The starting design is a nanobody modelled against a Clostridium ferredoxin, or possibly one domain of it. Every structure here is computed, and every outcome is a prediction of binding rather than a measurement.

The target reads: MKSSIKVINLNNKKVISNIRSALANKNGIIACEIKATQGTIDVIYDEHYIKEEEILDTIENLGYSTI

The nanobody starts as: QVQLVESGGGLVQAGGSLRLSCAASGFTFRIYNMAWYRQAPGKEREWVAAIIVRRDKTKYADSVKGRFTISRDNAKNTVYLQMNSLKPEDTAVYYCYVHTYDDYWGQGTQVTVSA

Computed backbone of the complex, before any changes:
């Protein structure tokens, strides 16, 4: 499965690093590409282990606003 | 300038209720997620509740689930925390929080729950 998630103000090294670290700790994440210029996070994941809702929750729990 | 101003704290008996308010200004309120945190004396600040714009969703820490309700009023640029069935363990300074370009915190409002 692939999801493209927009995040407000995704142009900060600290924000990007925190998101990468948080997603790296989740089982079922296969790949993560952060496209800062587009403000998007592209995630490839195994939907049998993780749902898009948990991926969104992970980003939102850091305090960041998803669109 | 981003400003967050909490109010509504006070002293209440266990089992009682309080409603906290957070007046926000200096940013486009309706598009940003908002959260409440709290800090008891000698403890680290802990997350309490969040309100998510995209999915119209509210989230709660396990310790407050079923007792606290976060809400927002976009016309008033205000976030609320309704606290019911309060316990002495809920005693803390409560902070409103938003991340825009940076993290912004209110000054906090003291909630004290007596046995």
């Amino acid at each position: 499965m692939k999801s493209s998630i927009k995040v407000i103000n995704l142009n900060n090294k600290k924000v990007i690093s925190n998101i990468r670290s948080a997603l790296a700790n989740k089982n079922g994440i296969i790949a993560c590409e952060i496209k800062a210029t587009q403000g998007t996070i592209d995630v490839i994941y195994d939907e049998h282990y993780i749902k898009e809702e948990e991926i969104l929750d992970t980003i939102e729990n850091l305090g960041y606003s998803t669109i | 300038q981003v400003q967050l101003v909490e109010s509504g704290g006070g002293l209440v008996q266990a089992g009682g209720s309080l409603r906290l308010s957070c007046a926000a200004s200096g940013f486009t309120f309706r598009i940003y997620n908002m959260a409440w945190y709290r800090q008891a004396p000698g403890k680290e600040r802990e997350w309490v509740a969040a309100i998510i714009v995209r999915r119209d969703k509210t989230k709660y820490a396990d310790s407050v689930k079923g007792r606290f309700t976060i809400s927002r009023d976009n016309a008033k640029n205000t976030v609320y925390l309704q606290m019911n069935s309060l316990k002495p363990e809920d005693t803390a300074v409560y902070y409103c929080y938003v991340h825009t370009y940076d993290d912004y915190w209110g000054q906090g409002t003291q909630v004290t729950v007596s046995a």

Residues are numbered sequentially along each chain, not by an antibody scheme. The nanobody's CDR2 lies against an acidic helix, where Arg55, Lys57 and Lys59 form salt bridges among the target's Glu53, Asp57 and Glu60. CDR1 and CDR3 meet the target's loops around Ile8, Asn9, Tyr64 and Ser65. Each design mutates the parent sequence, meaning the best nanobody so far, and is compared with it.

Would Y32F/Y97K be expected to raise or lower binding? Tyr32 in CDR1 rests on target Ile8 and hydrogen-bonds to Asn9, while Tyr97 in CDR3 grazes target Leu62 and Gly63. It is predicted to lower it, and sharply. The model finds no convincing pose. Phenylalanine lacks the hydroxyl and lysine brings a charge near a leucine, so either could be responsible.

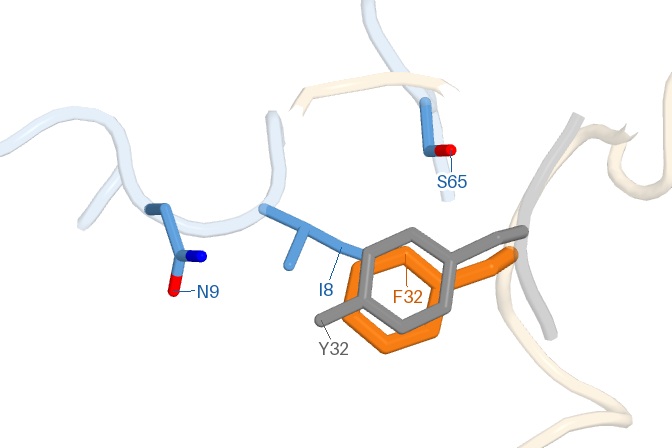
Y32F is shown with target Ile8, Asn9 and Ser65, the old side chain in gray, the new in orange and the target's residues in blue. Only one of the repeated predictions is pictured each time, with dashes for its possible hydrogen bonds; the description keeps to bonds found in a majority of the models.

Should K59L go into affinity maturation? Lys59 in CDR2 forms salt bridges with target Asp57 and Glu60 and hydrogen-bonds to Asn61. No, it is predicted to undermine binding badly. No reliable complex emerges, probably because leucine offers these polar partners no hydrogen bonds.

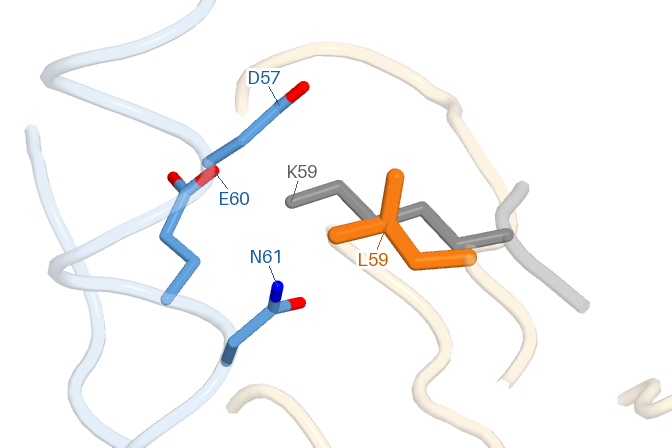
K59L is shown with target Asp57, Glu60 and Asn61.

What affinity change is expected for Y97S? Tyr97 only brushes target Leu62 and Gly63. The prediction is a large decrease. So slight a contact does not explain it, though the ring may fill space or support CDR3 in a way serine cannot.

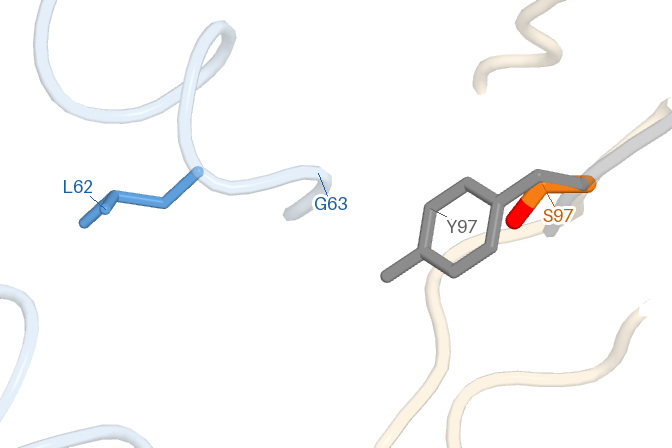
Y97S, overlaid on the parent's pose, is shown with target Leu62 and Gly63.

Is it true that I52N would impair recognition of the target? Ile52 in CDR2 lies against target Glu60. True, predicted recognition is severely impaired. The pose becomes uncertain, perhaps because isoleucine's branched, nonpolar shape fits against the glutamate's carbon stem better than an amide does.

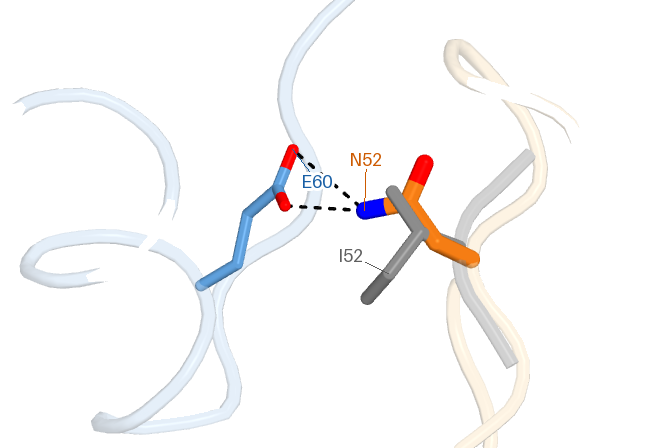
I52N is shown with target Glu60.

Would I52R be expected to strengthen or weaken binding? It replaces the same isoleucine, beside target Glu60, with a positive side chain. It is predicted to weaken it greatly. Despite the acids nearby, the model settles on no pose. Together with asparagine, this suggests that the position needs compact nonpolar packing.

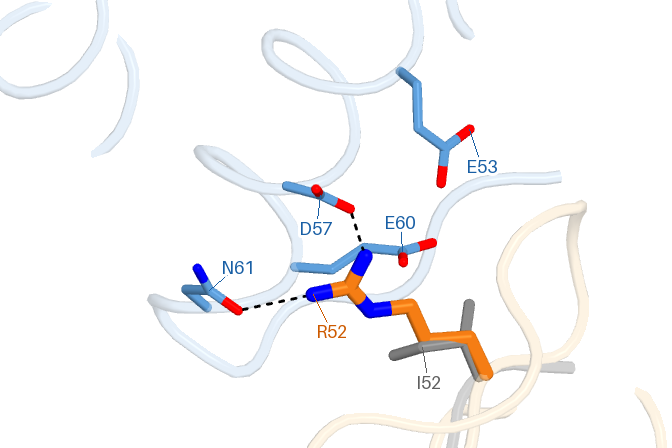
I52R is shown with target Glu53, Asp57, Glu60 and Asn61.

Does K59R/Y101R belong in affinity maturation? Lys59 engages target Asp57, Glu60 and Asn61, and Tyr101 in CDR3 leans on target Asn9. Yes, it is predicted to boost binding, and it becomes the parent sequence. Arg59 forms salt bridges with target Glu53 and Asp57 and lies against Asn61, while Arg101 makes a backbone hydrogen bond to target Asn11.

The pose also shifts. The nanobody's Asn33 gains a hydrogen bond to target Glu60 and contact with Tyr64, and framework Tyr37 bonds to the backbone of target Leu62. Meanwhile, Ile31 leaves target Ile8, Tyr32 loses its bond to target Asn9, and Arg54 leaves target Leu56. The new seating may explain the gain, but neither mutation can be credited alone.

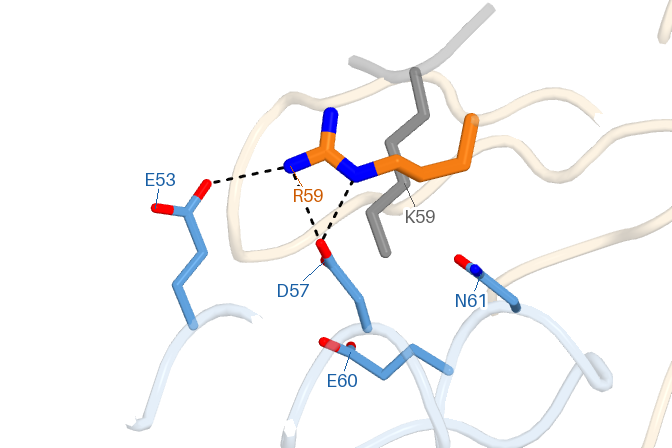
K59R is shown with target Glu53, Asp57, Glu60 and Asn61.

How is affinity expected to change with A35T/D102S? Ala35 in CDR1 skims target Asn61, Leu62 and Gly63, and Asp102 in CDR3 just reaches target Asn12. A steep fall is predicted. There is no dependable pose to inspect. Threonine might crowd the interface, or serine might fall short of target Asn12.

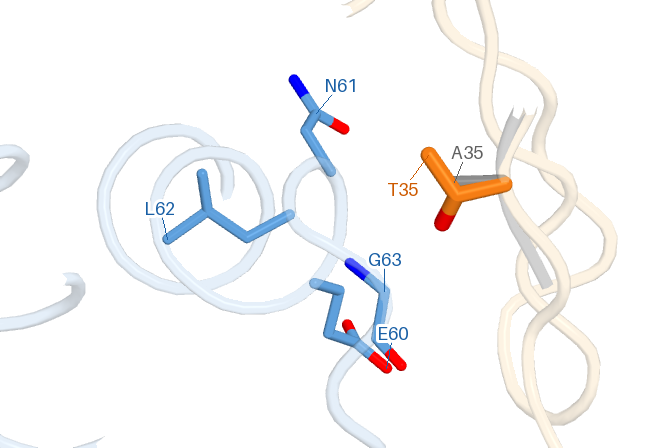
A35T, overlaid on the parent's pose, is shown with target Glu60, Asn61, Leu62 and Gly63.

Would Y32W/N33H impair recognition? Tyr32 rests on target Ile8, while Asn33 hydrogen-bonds to target Glu60, Tyr64 and Ser65, partly through backbone atoms. It would, and severely, according to the model. No credible complex forms. Histidine may disturb a network suited to a small amide, although tryptophan's bulk could also be the cause.

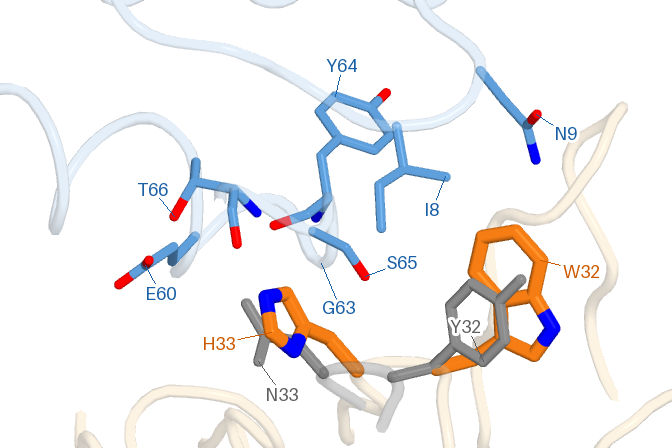
Y32W/N33H is shown with target residues including Ile8, Glu60, Tyr64 and Ser65.

Is Y32F/H99L predicted to raise or lower binding? Tyr32 contacts target Ile8, and His99 in CDR3 lies on target Tyr64 and hydrogen-bonds to the backbone of Asn9. It is expected to lower it by a wide margin. The model cannot place the nanobody with confidence. Leucine cannot make histidine's side-chain hydrogen bonds, a plausible cost, but its effect is not separated from that of Y32F.

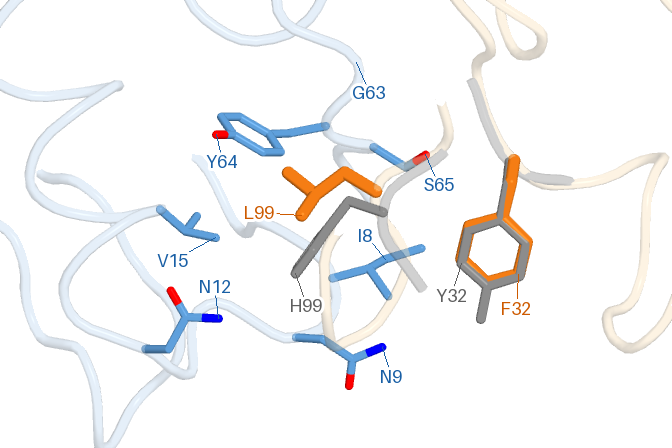
Y32F/H99L, overlaid on the parent's pose, is shown with target residues including Ile8, Asn9 and Tyr64.

Should K57R be taken into affinity maturation? Lys57 in CDR2 forms a salt bridge with target Glu53. No, predicted binding suffers heavily. Since the charge is preserved, the contacts offer no clear explanation. Arginine's broader tip may fit poorly near the nanobody's Arg55 and Arg59.

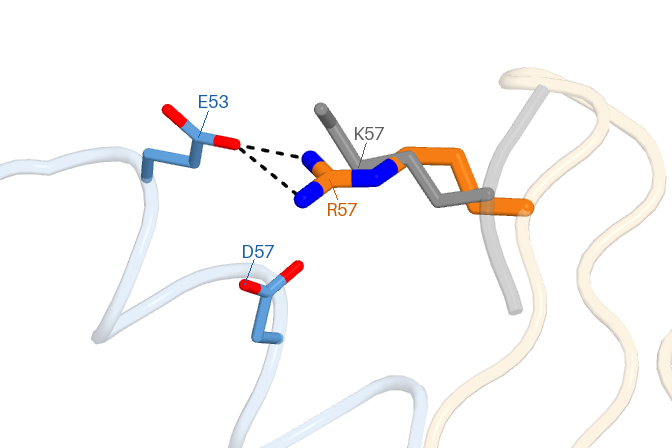
K57R is shown with target Glu53 and Asp57.

What is the expected affinity change for R59Y? Arg59 pairs with target Glu53 and Asp57 and lies against Asn61. A large decrease is computed. No trustworthy pose remains, possibly because a bulky, rigid ring cannot aim its hydroxyl at these polar partners.

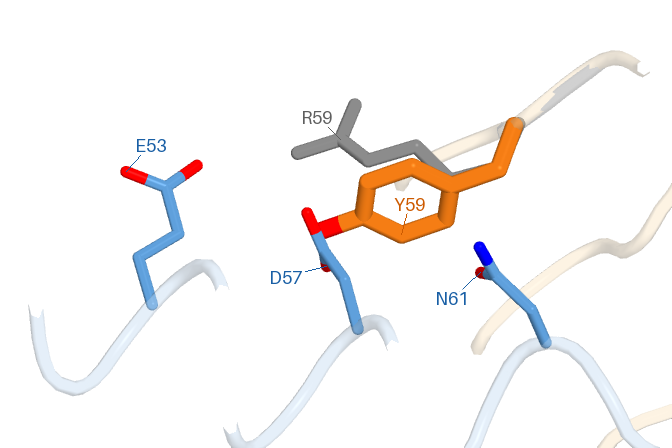
R59Y, overlaid on the parent's pose, is shown with target Glu53, Asp57 and Asn61.

Is it fair to say that A50L/R55I would impair recognition? In CDR2, Ala50 sits against target Asn61, while Arg55 lies along target Leu56 and forms salt bridges with Asp57 and Glu60. It is, as modelled recognition deteriorates drastically. The pose is unresolved. Leucine may need more room than alanine leaves, and isoleucine cannot form salt bridges, so both are suspects.

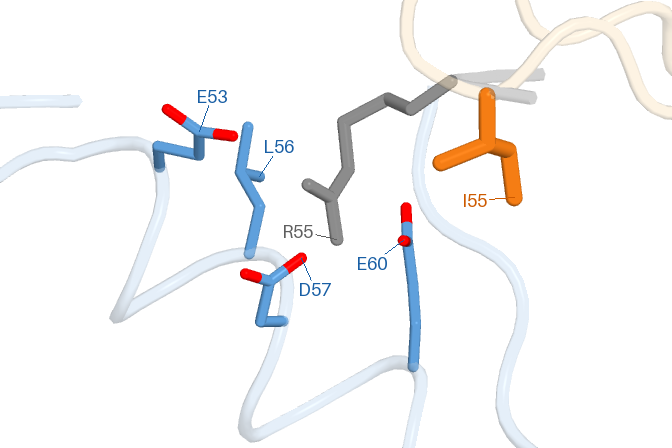
R55I is shown with target Glu53, Leu56, Asp57 and Glu60.

Would Y32N/R55H be expected to raise or lower binding? Tyr32 covers target Ile8, and Arg55 spans target Leu56, Asp57 and Glu60. It is predicted to lower it substantially. The model offers no firm placement. Histidine is shorter than arginine and mostly neutral, while asparagine gives up the aromatic surface, and either loss might matter.

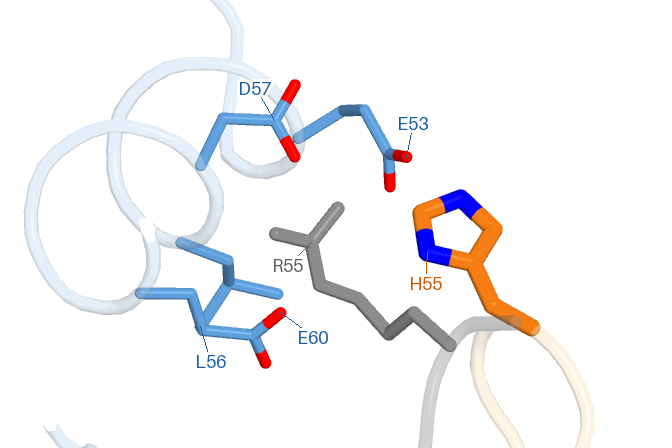
R55H is shown with target Glu53, Leu56, Asp57 and Glu60.

Is R55T a candidate for affinity maturation? Here Arg55, with its hold on target Leu56, Asp57 and Glu60, changes alone. No, it is expected to erode binding severely. A convincing pose is again missing. This isolates the position and suggests that arginine's reach and charge matter, which also fits the isoleucine and histidine designs.

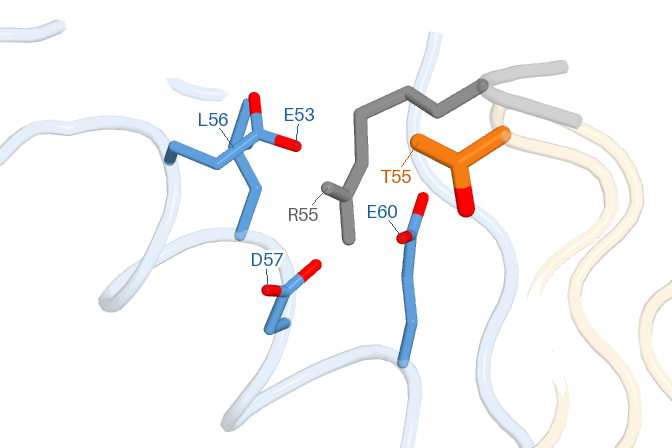
R55T is shown with target Glu53, Leu56, Asp57 and Glu60.

What affinity change should be expected from D103E? Asp103 in CDR3 makes only glancing contact with target Asn12, Val15 and Tyr64. An increase is predicted, and this design becomes the parent sequence. Glu103 packs against target Val15, while the nanobody's His99 gains contact with target Asn9 and its Asp102 hydrogen-bonds to target Asn12. The extra methylene probably supplies enough reach to settle the loop without altering its charge.

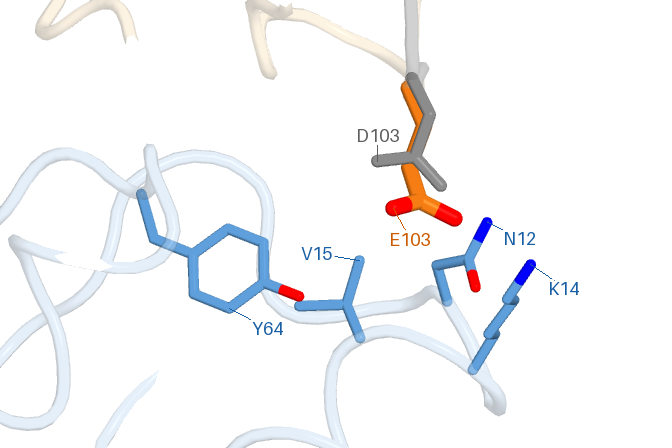
D103E is shown with target Asn12, Lys14, Val15 and Tyr64.

Is it true that R59N would impair recognition? Arg59 holds salt bridges to target Glu53 and Asp57 and contacts Asn61. Not true, predicted recognition improves, and the mutation is kept. Asn59 hydrogen-bonds to target Asp57 and Asn61. The nanobody's Lys57 gains a salt bridge to target Asp57, and its Tyr97 settles onto target Leu62. Position 59 apparently needs well-placed hydrogen-bond donors more than charge, which lysine, arginine and asparagine can supply but leucine and a bulky tyrosine seemingly cannot.

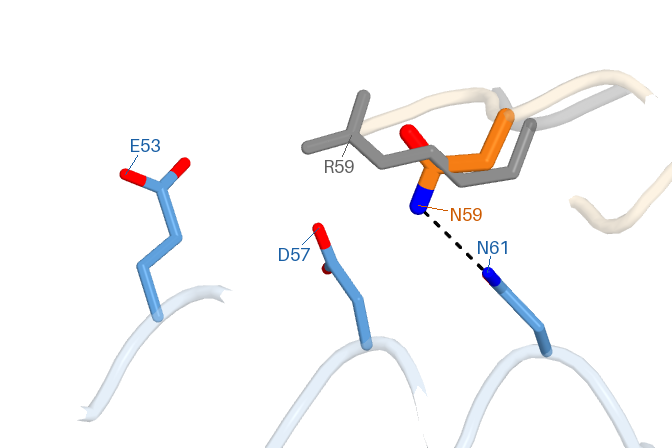
R59N is shown with target Glu53, Asp57 and Asn61.

The best design overall carries K59N/Y101R/D103E relative to the start. Its predicted binding is far better, and its interface is modelled with confidence.

Its sequence is: QVQLVESGGGLVQAGGSLRLSCAASGFTFRIYNMAWYRQAPGKEREWVAAIIVRRDKTNYADSVKGRFTISRDNAKNTVYLQMNSLKPEDTAVYYCYVHTRDEYWGQGTQVTVSA

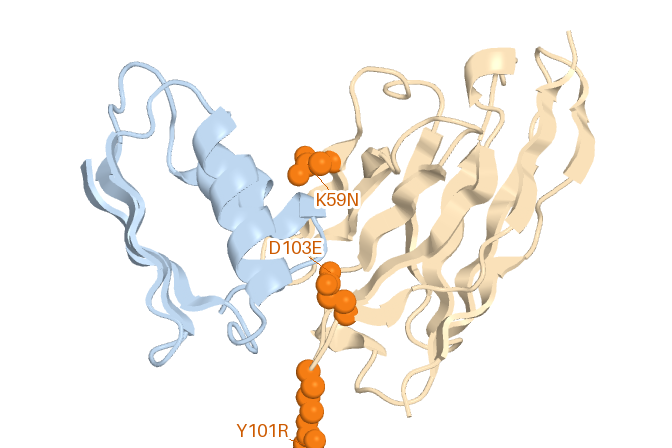
The final complex is shown with the target in pale blue, the nanobody in pale orange and the side chains that differ from the start as orange spheres.

Against the target's acidic helix, the predictions favor a nanobody with specific positive side chains: Arg55 for target Asp57 and Glu60, and Lys57 for target Glu53 and Asp57. Beside them, they favor nonpolar Ile52 against target Glu60 and a small amide at position 59 for target Asp57 and Asn61.

Toward the other end of the interface, they favor Tyr97 over target Leu62, Gly63 and Tyr64, and the reach of Glu103 to target Val15. The nanobody's Tyr32, Asn33 and His99 supply packing and hydrogen bonds around target Ile8, Asn9, Tyr64 and Ser65, although none is tested alone. The same caution applies to Arg101 and to the alanines at 35 and 50.

The predictions argue against polar replacements at nanobody position 52, short uncharged residues at 55, arginine at 57, leucine or tyrosine at 59, and serine at 97. Even on this acidic surface, the shape and placement of a side chain appear to count as much as its charge.